The target is the hydrogenase maturation protease from Rhodothermus.

Target sequence: MKMVIGLGHPLRGDDAAGLEVAALLQSQKPKGVQVLRATDPFRLLAWWEGAEMVIVCDAVCSGAAVGTLHRLDIETTPLPSTWRSVSSHGIGLADVITLAQQLGRMPRRLILYGIEGACFDPGAPLSPAVAEVLPQAAQAILQELPHA

Starting minibinder sequence: MTLAERIKARVRRGYRRSRRQGYSPQTLLLLRLLDRFADFLERYLEGGDDEDAEAPARDRPAFERVDRQMERILRQ

Structure prediction before any mutation:
């Protein structure tokens, strides 16, 4: 099973970016791919057991230009300490990954996509610069998925 | 006893054993992560805040499997 998981919060500005990418992917009805959304990363432990590939999309604030698309393949790159401090879900996602590693419950492949956001205030709308790159993010994720 | 309560009880027992016998840094990390996992489960399985009221029930079997794996690992 292959899956894409959008992480985020719909009411905190650009923290909705991962959720919106997931919505775009879902609307394309990709074959052989399950598209999921969550706010709490611990839900991923229920979903990714035995998965062939998991792609997680989340918002980050790393100091890069707004709308920058980051890609990490966890098999070849350890989760950098900057990810833990720049994503609103970074601590929780890092905890989930660590727990899954210790339990032997990691998917065969885990790829993280980060979308650089500008504003994460409660009630804020999605930034225009972030909104403009969501189709590009969805397309990049689709290219990770053979036969999608 | 809820799944979250069972996991918290196991974490408490793990810390008590650690005080007597000493655990590796890896085991202490696992106990901390399991405590946070139990806090999540309490909110998710018992709190009822999800728009999809059936999602907790669908996910529960997988979380039960995680609990059993934890027990095996902590027992060594």
């Amino acid at each position: 099973m292959k899956m894409v998981i959008g992480l985020g919060h719909p009411l905190r500005g650009d923290d909705a970016a991962g959720l919106e990418v997931a919505a775009l992917l879902q609307s394309q009805k990709p074959k052989g791919v399950q598209v999921l959304r969550a706010t709490d990363p611990f839900r991923l432990l229920a979903w990714w057991e035995g998965a062939e590939m998991v792609i997680v999309c989340d918002a980050v604030c790393s100091g890069a230009a707004v709308g920058t698309l980051h890609r990490l393949d966890i098999e070849t790159t350890p989760l950098p300490s900057t990810w833990r401090s720049v994503s609103s879900h970074g601590i929780g996602l890092a905890d989930v990954i660590t727990l899954a590693q210790q339990l032997g419950r990691m998917p065969r492949r885990l790829i993280l996509y980060g979308i650089e956001g500008a504003c994460f205030d409660p009630g804020a709308p999605l930034s225009p610069a972030v909104a403009e790159v969501l189709p590009q993010a969805a397309q990049a994720i689709l290219q990770e998925l053979p036969h999608a | 006893m809820t799944l979250a309560e069972r996991i918290k009880a196991r974490v408490r027992r793990g810390y008590r054993r650690s005080r007597r016998q000493g655990y590796s840094p890896q085991t202490l990390l696992l106990l901390r992560l399991l405590d946070r996992f139990a806090d999540f489960l309490e909110r998710y399985l018992e709190g009822g805040d999800d728009e999809d009221a059936e999602a907790p029930a669908r996910d529960r079997p997988a979380f039960e499997r995680v609990d059993r794996q934890m027990e095996r690992i902590l027992r060594q």

All structures and outcomes here come from computed predictions of the interface, with nothing measured in a lab.

## Round 1: positions 33 and 44

Leu33Gly/Tyr44Glu ranks far lower than the starting design, which remains the template, the best design so far. In binder helix 2, Leu33 rests against target Asp95, Thr98 and Leu99, whereas glycine has no side chain to fill that space. Glu44 replaces tyrosine's hydrogen bond and packing against target Arg43 with a salt bridge. Lost nonpolar contact is a likely cost, but either mutation could be responsible.

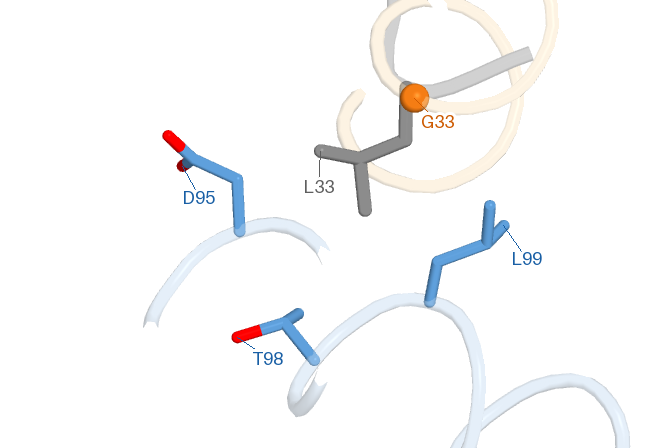
Leu33Gly beside target Asp95, Thr98 and Leu99, with the old side chain in gray, the new residue in orange and the target's residues in blue. The close-ups each come from a single predicted structure, whose polar contacts are dashed; the discussion ignores those that don't recur across predictions.

## Round 2: position 59

Asp59Glu is expected to enhance affinity and becomes the template. This helix 3 residue keeps its salt bridge to target Arg43, its contact with Ala46 and its hydrogen bond to Trp47, and now also lies against that tryptophan. The extra methylene probably lets the same charge reach its partners while covering more surface. Packing around target Leu99 and Leu103 also rearranges.

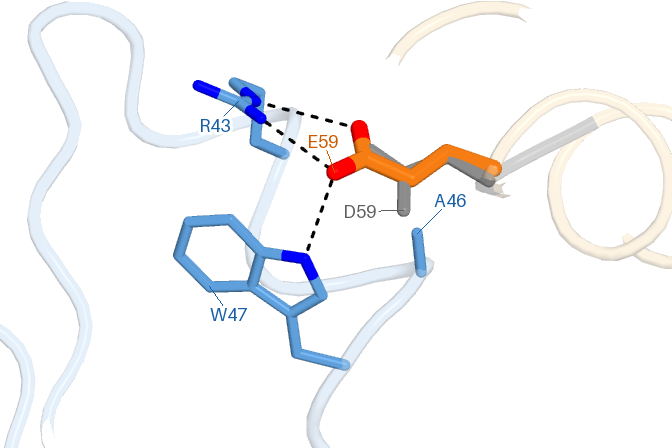
Asp59Glu with target Arg43, Ala46 and Trp47.

## Round 3: positions 29, 30, 36 and 66

With Leu29Tyr/Leu30Val/Arg36Ile/Val66Arg, the design ranks far lower. In helix 2, Tyr29 hydrogen-bonds to target Asp95, Val30 meets target Gln102, and Ile36 exchanges arginine's salt bridge to Asp95 for contact with target Ile91. In helix 3, Arg66 loses valine's hold on target Leu103 and Arg105, perhaps because the two arginines repel. The binder shifts, and its Glu59 and Ala62 come away from target Ala46.

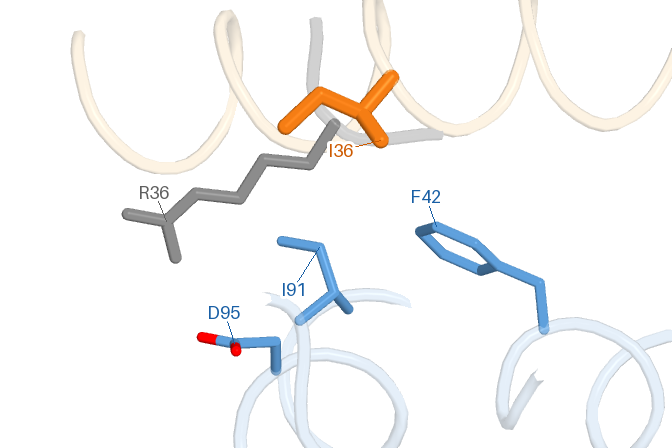
Arg36Ile near target Phe42, Ile91 and Asp95.

## Round 4: positions 29, 33, 43 and 44

Leu29Gln/Leu33His/Arg43Lys/Tyr44Asp is expected to reduce affinity sharply. Gln29 stays peripheral, His33 loses leucine's contact with target Asp95, and Lys43 does not keep the binder arginine's salt bridge to target Asp40. Asp44 pairs with target Arg43 but lacks tyrosine's packing. Together, the mutations may leave this face of helix 2 too polar.

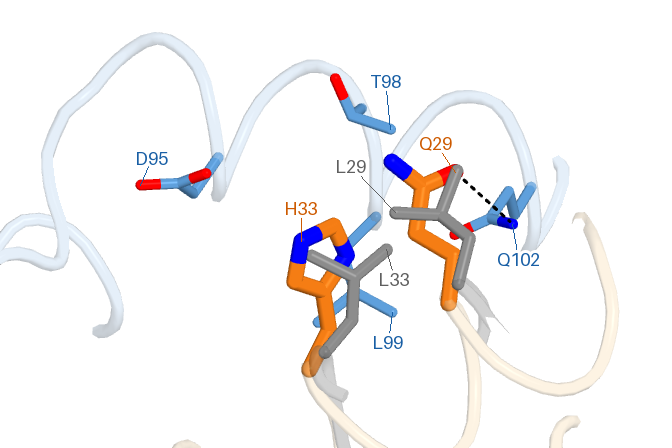
Leu33His and Leu29Gln with target Asp95, Thr98, Leu99 and Gln102.

## Round 5: positions 37 and 63

Phe37Ile/Phe63Met ranks far lower, and the binder can no longer be placed reliably. In the template, Phe37 of helix 2 sits against target Phe42 and Leu45, while Phe63 of helix 3 covers target Arg43 and Ala46. Both replacements are hydrophobic, which suggests that the size or flat shape of at least one ring matters.

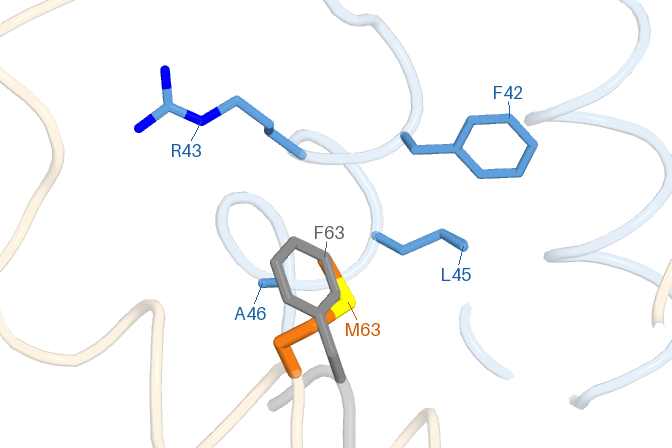
Phe63Met beside target Phe42, Arg43, Leu45 and Ala46.

## Round 6: positions 36 and 40

The pair Arg36Val/Phe40Leu is expected to reduce affinity greatly, and yields no dependable model of the complex. The template's Arg36 touches target Phe42 and pairs with Asp95, and its Phe40, a helical turn away, spans target Asp40, Phe42 and Arg43. Leucine may be too small to stand in for that ring, though the valine could also contribute.

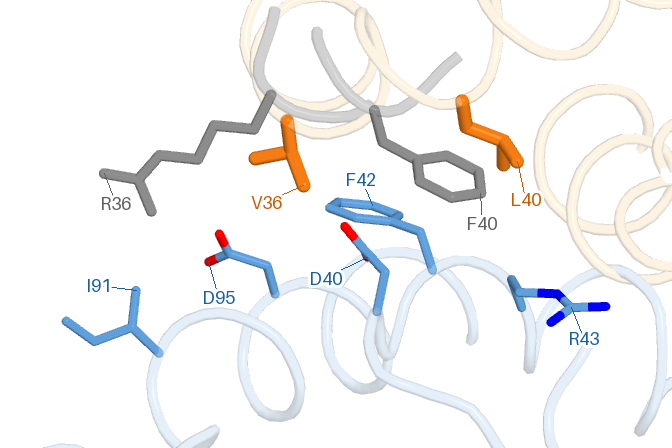
Phe40Leu and Arg36Val laid onto the template's pose, with target Asp40, Phe42, Arg43, Ile91 and Asp95.

## Round 7: positions 40 and 70

Phe40Leu/Met70Val ranks far lower, with the binder's placement uncertain. Besides removing the ring at position 40, it shortens a helix 3 side chain that reaches target Leu99 and Leu103 in the template. Phe40Leu is common to this round and the previous one, which makes it the stronger suspect, although neither tests it alone.

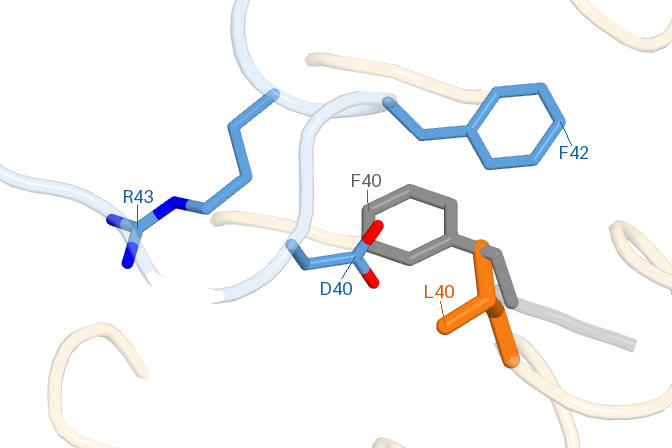
Phe40Leu with target Asp40, Phe42 and Arg43.

## Round 8: positions 62 and 63

Combining Ala62Phe/Phe63Gln is expected to reduce affinity by a wide margin. Both original binder residues lie against target Ala46, and the variant gives no trustworthy pose for comparison. A bulky ring may crowd the space alanine occupies, while glutamine's polar amide is probably a poor substitute for the neighbouring phenylalanine.

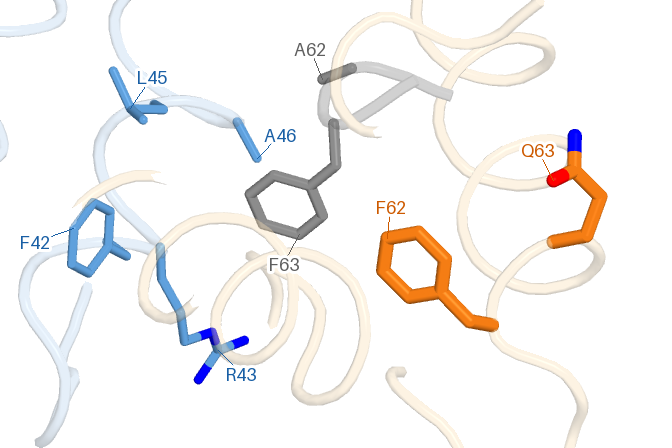
Phe63Gln and Ala62Phe superimposed on the template's pose, near target Phe42, Arg43, Leu45 and Ala46.

## Round 9: positions 40, 59, 63 and 66

Phe40Tyr/Glu59Lys/Phe63Asn/Val66Ile ranks far lower and has no convincing docked position. Judging from the template, Lys59 would put a positive charge beside target Arg43, where glutamate forms a salt bridge, and Asn63 would remove the ring covering that arginine. Either seems more disruptive than the added hydroxyl at position 40 or the extra carbon at 66, but the effects cannot be separated.

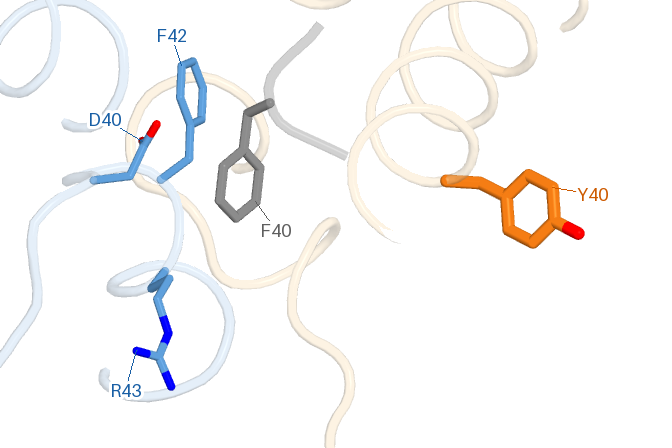
Phe40Tyr laid onto the template's pose, beside target Asp40, Phe42 and Arg43.

## Round 10: positions 33, 36, 44 and 69

Leu33Phe/Arg36Glu/Tyr44His/Gln69His is expected to reduce affinity substantially. Phe33 touches target Ile91 instead of Thr98, Glu36 loses the salt bridge to target Asp95, and His44 loses the hydrogen bond to target Arg43. His69 preserves glutamine's contacts with target Leu103. An oversized ring at 33, or an acid near Asp95, may unsettle helix 2, whose Phe37 parts from target Leu45.

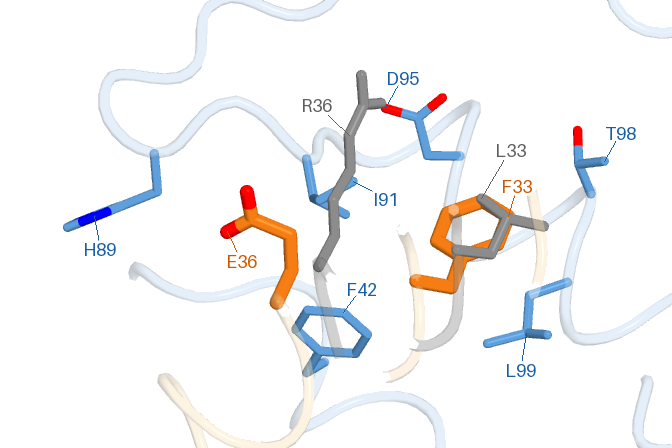
Leu33Phe and Arg36Glu among target Phe42, His89, Ile91, Asp95, Thr98 and Leu99.

## Round 11: positions 29, 33, 40 and 44

The Leu29His/Leu33Ile/Phe40Tyr/Tyr44Arg variant ranks lower. Ile33 and Tyr40 retain their predecessors' contacts, which may be why the drop is milder than earlier ones, and His29 adds a hydrogen bond to target Asp95. However, Arg44 brings a like charge close to target Arg43 in place of a hydrogen bond. Binder Arg36 also loses its salt bridge to target Asp95, and binder Phe37 its contact with target Leu45.

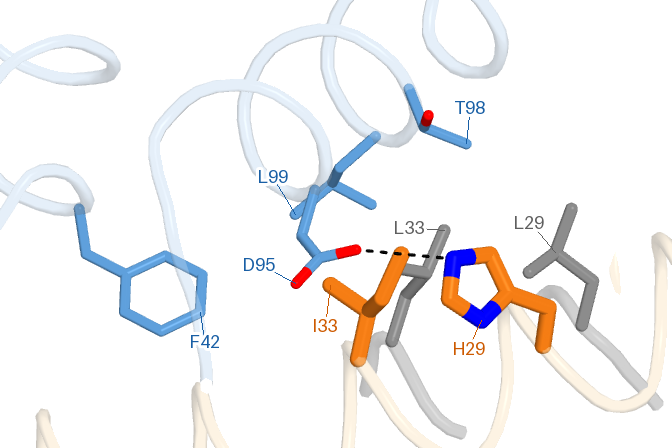
Leu33Ile and Leu29His with target Phe42, Asp95, Thr98 and Leu99.

## Round 12: positions 56 and 69

Pro56Ala/Gln69Ala ranks higher and is carried forward as the template. Position 56 has no lasting contact with the target before or after. Ala69 gives up glutamine's packing and backbone hydrogen bond to target Leu103 and touches target Arg105 instead. Elsewhere, binder Leu34 gains target Leu99, binder Arg43 settles against target His89, and binder Arg36 trades its salt bridge for contact with target Ile91. These mixed changes do not clearly explain the gain. Alanine favors helices, so it may steady helix 3, especially in place of proline.

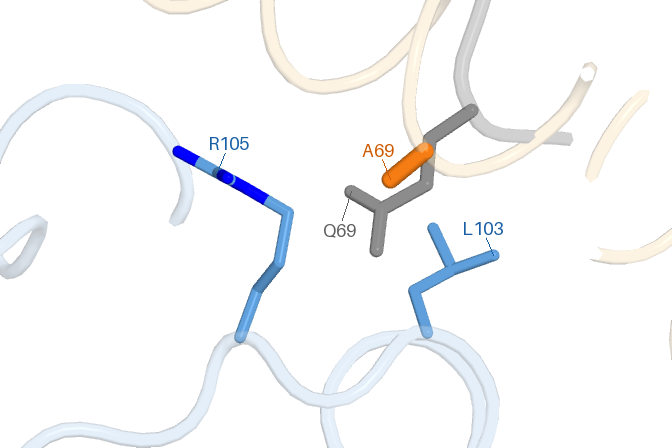
Gln69Ala beside target Leu103 and Arg105.

## Round 13: positions 33, 43, 65 and 70

Leu33Asn/Arg43Ser/Arg65Tyr/Met70Phe is expected to reduce affinity steeply relative to the new template. Asn33 only grazes the patch that leucine covers. Ser43 loses the links to target Asp40 and His89, and Tyr65 lies against target Arg105 without arginine's salt bridge to Glu49. Phe70 gains packing on target Leu99 and Leu103, apparently too little to compensate, and the binder shifts.

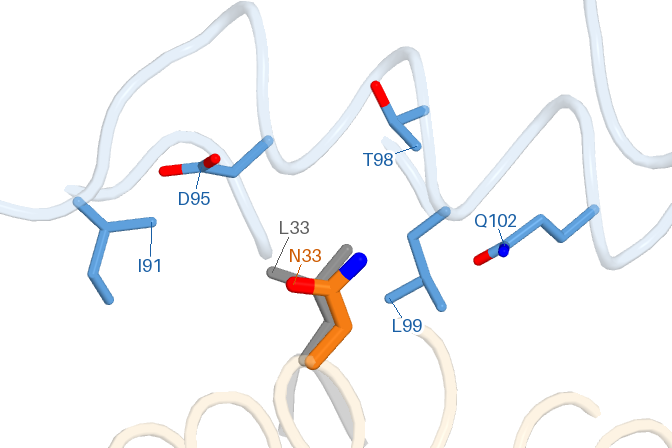
Leu33Asn with target Ile91, Asp95, Thr98, Leu99 and Gln102.

## Round 14: positions 33, 37, 43 and 65

A design carrying Leu33Ala/Phe37Ile/Arg43His/Arg65Lys ranks far lower. Ala33 reaches only target Leu99, Ile37 keeps target Phe42 but swaps Leu45 for Leu99, and His43 has no stable target partner. Lys65 maintains the salt bridge to target Glu49, so the damage more plausibly comes from the smaller side chains on helix 2.

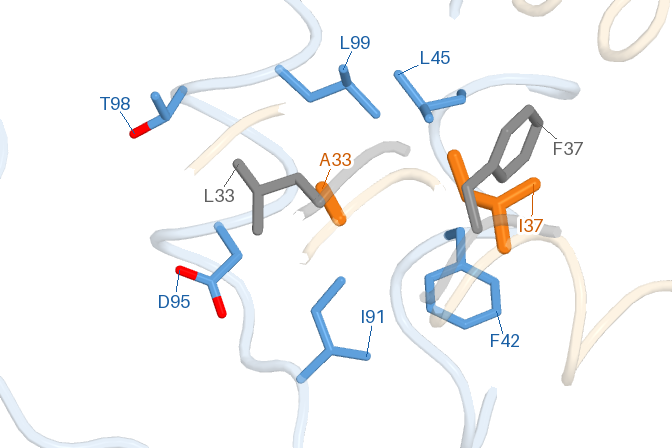
Leu33Ala and Phe37Ile near target Phe42, Leu45, Ile91, Asp95, Thr98 and Leu99.

## Round 15: positions 33 and 44

Leu33Glu/Tyr44Lys is expected to reduce affinity severely, and no reliable complex emerges. In the template's arrangement, Glu33 would sit by target Asp95 and the nonpolar Leu99, and Lys44 by target Arg43. Each mutation would replace a packed side chain with a charge matching its neighbour's, so repulsion is a reasonable explanation.

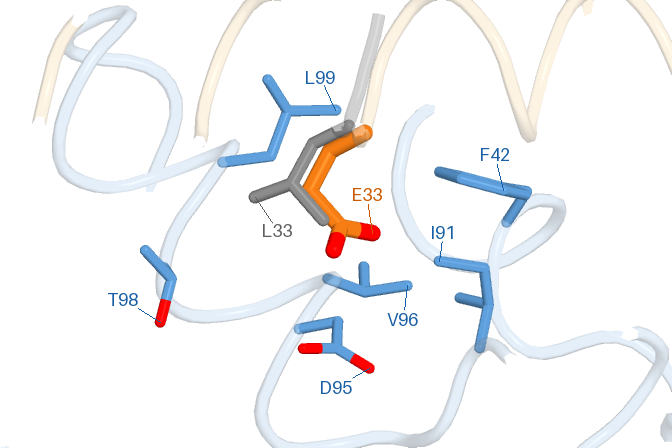
Leu33Glu overlaid on the template's pose, with target Phe42, Ile91, Asp95, Val96, Thr98 and Leu99.

## Round 16: positions 36, 45, 53 and 70

Arg36Ala/Leu45Val/Ala53Pro/Met70Ala is expected to enhance affinity, and all four mutations enter the template. Ala36 still touches target Phe42 and Ile91, suggesting that the long arginine is dispensable. Binder positions 45, in helix 2, and 53, in a loop, remain out of steady contact, while Ala70 skims target Leu103 just as methionine does.

The gains appear elsewhere: binder Asp49 forms a salt bridge with target Arg43, binder Phe63 packs against that arginine, and binder Val66 reaches target Leu45. Smaller side chains or a stiffer loop may help the helices settle, but the mutated residues' own contacts do not explain the result.

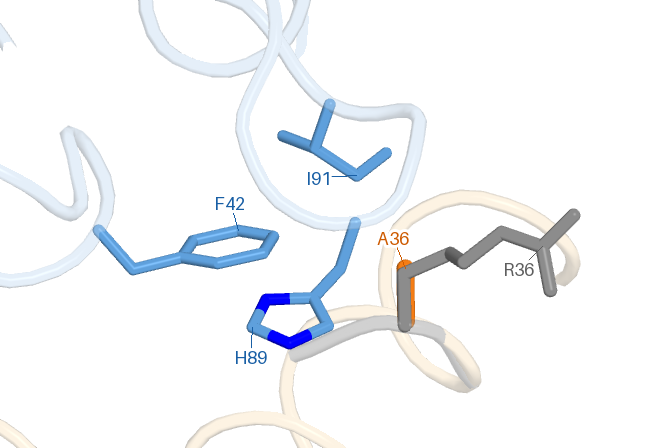
Arg36Ala with target Phe42, His89 and Ile91.

## Round 17: position 63

Phe63Glu ranks far lower, leaving the template unchanged. The phenylalanine lies over target Arg43 and Ala46, and with glutamate there the prediction finds no secure pose. Although an acid could in principle pair with that arginine, this single mutation suggests that the site needs a broad nonpolar ring, in keeping with the methionine, glutamine and asparagine variants.

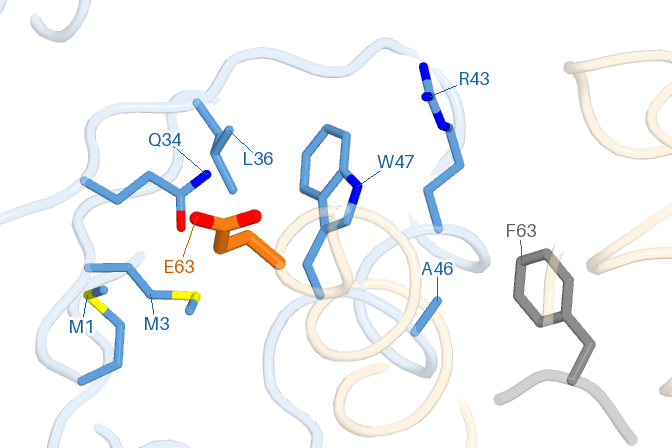
Phe63Glu laid onto the template's pose, with target residues including Arg43, Ala46 and Trp47.

## The resulting design

The best design overall comes from round 16 and ranks far higher than the start. It carries Arg36Ala/Leu45Val/Ala53Pro/Pro56Ala/Asp59Glu/Gln69Ala/Met70Ala, and its interface is predicted with confidence.

Final sequence: MTLAERIKARVRRGYRRSRRQGYSPQTLLLLRLLDAFADFLERYVEGGDDEDPEAAARERPAFERVDRAAERILRQ

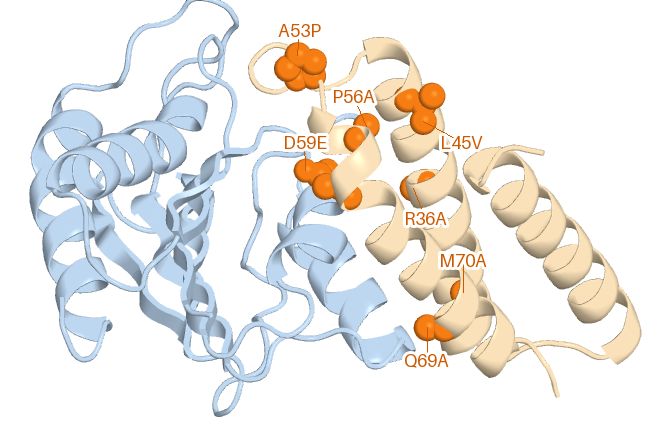
The whole final complex, with the target in pale blue, the binder in pale orange and side chains that differ from the start as orange spheres.

## What the target wants from a binder

The predictions favor a hydrophobic centre: binder Leu33 against target Asp95, Thr98 and Leu99, binder Phe37 and Phe40 around target Phe42, and binder Phe63 over target Arg43 and Ala46. The evidence is most direct for Phe63, the only one of these mutated alone. Every variant that replaces any of them ranks lower.

Around that centre, they favor complementary charges. Target Arg43 pairs with binder Asp49 and Glu59 and hydrogen-bonds to binder Tyr44, while binder Arg43 and Arg65 meet target Asp40 and Glu49, respectively. Glutamate at 59, which also reaches target Trp47, is the only improvement traced to one mutation. Binder positions 43, 44 and 65 change only alongside Leu33, so their individual weight is uncertain. Alanine is accommodated at 36, 56, 69 and 70.

The predictions argue against shrinking the central side chains or making them polar, and against placing positive charges beside target Arg43 or acids beside target Asp95. In these designs, a new hydrogen bond or salt bridge at the edge does not make up for lost central packing.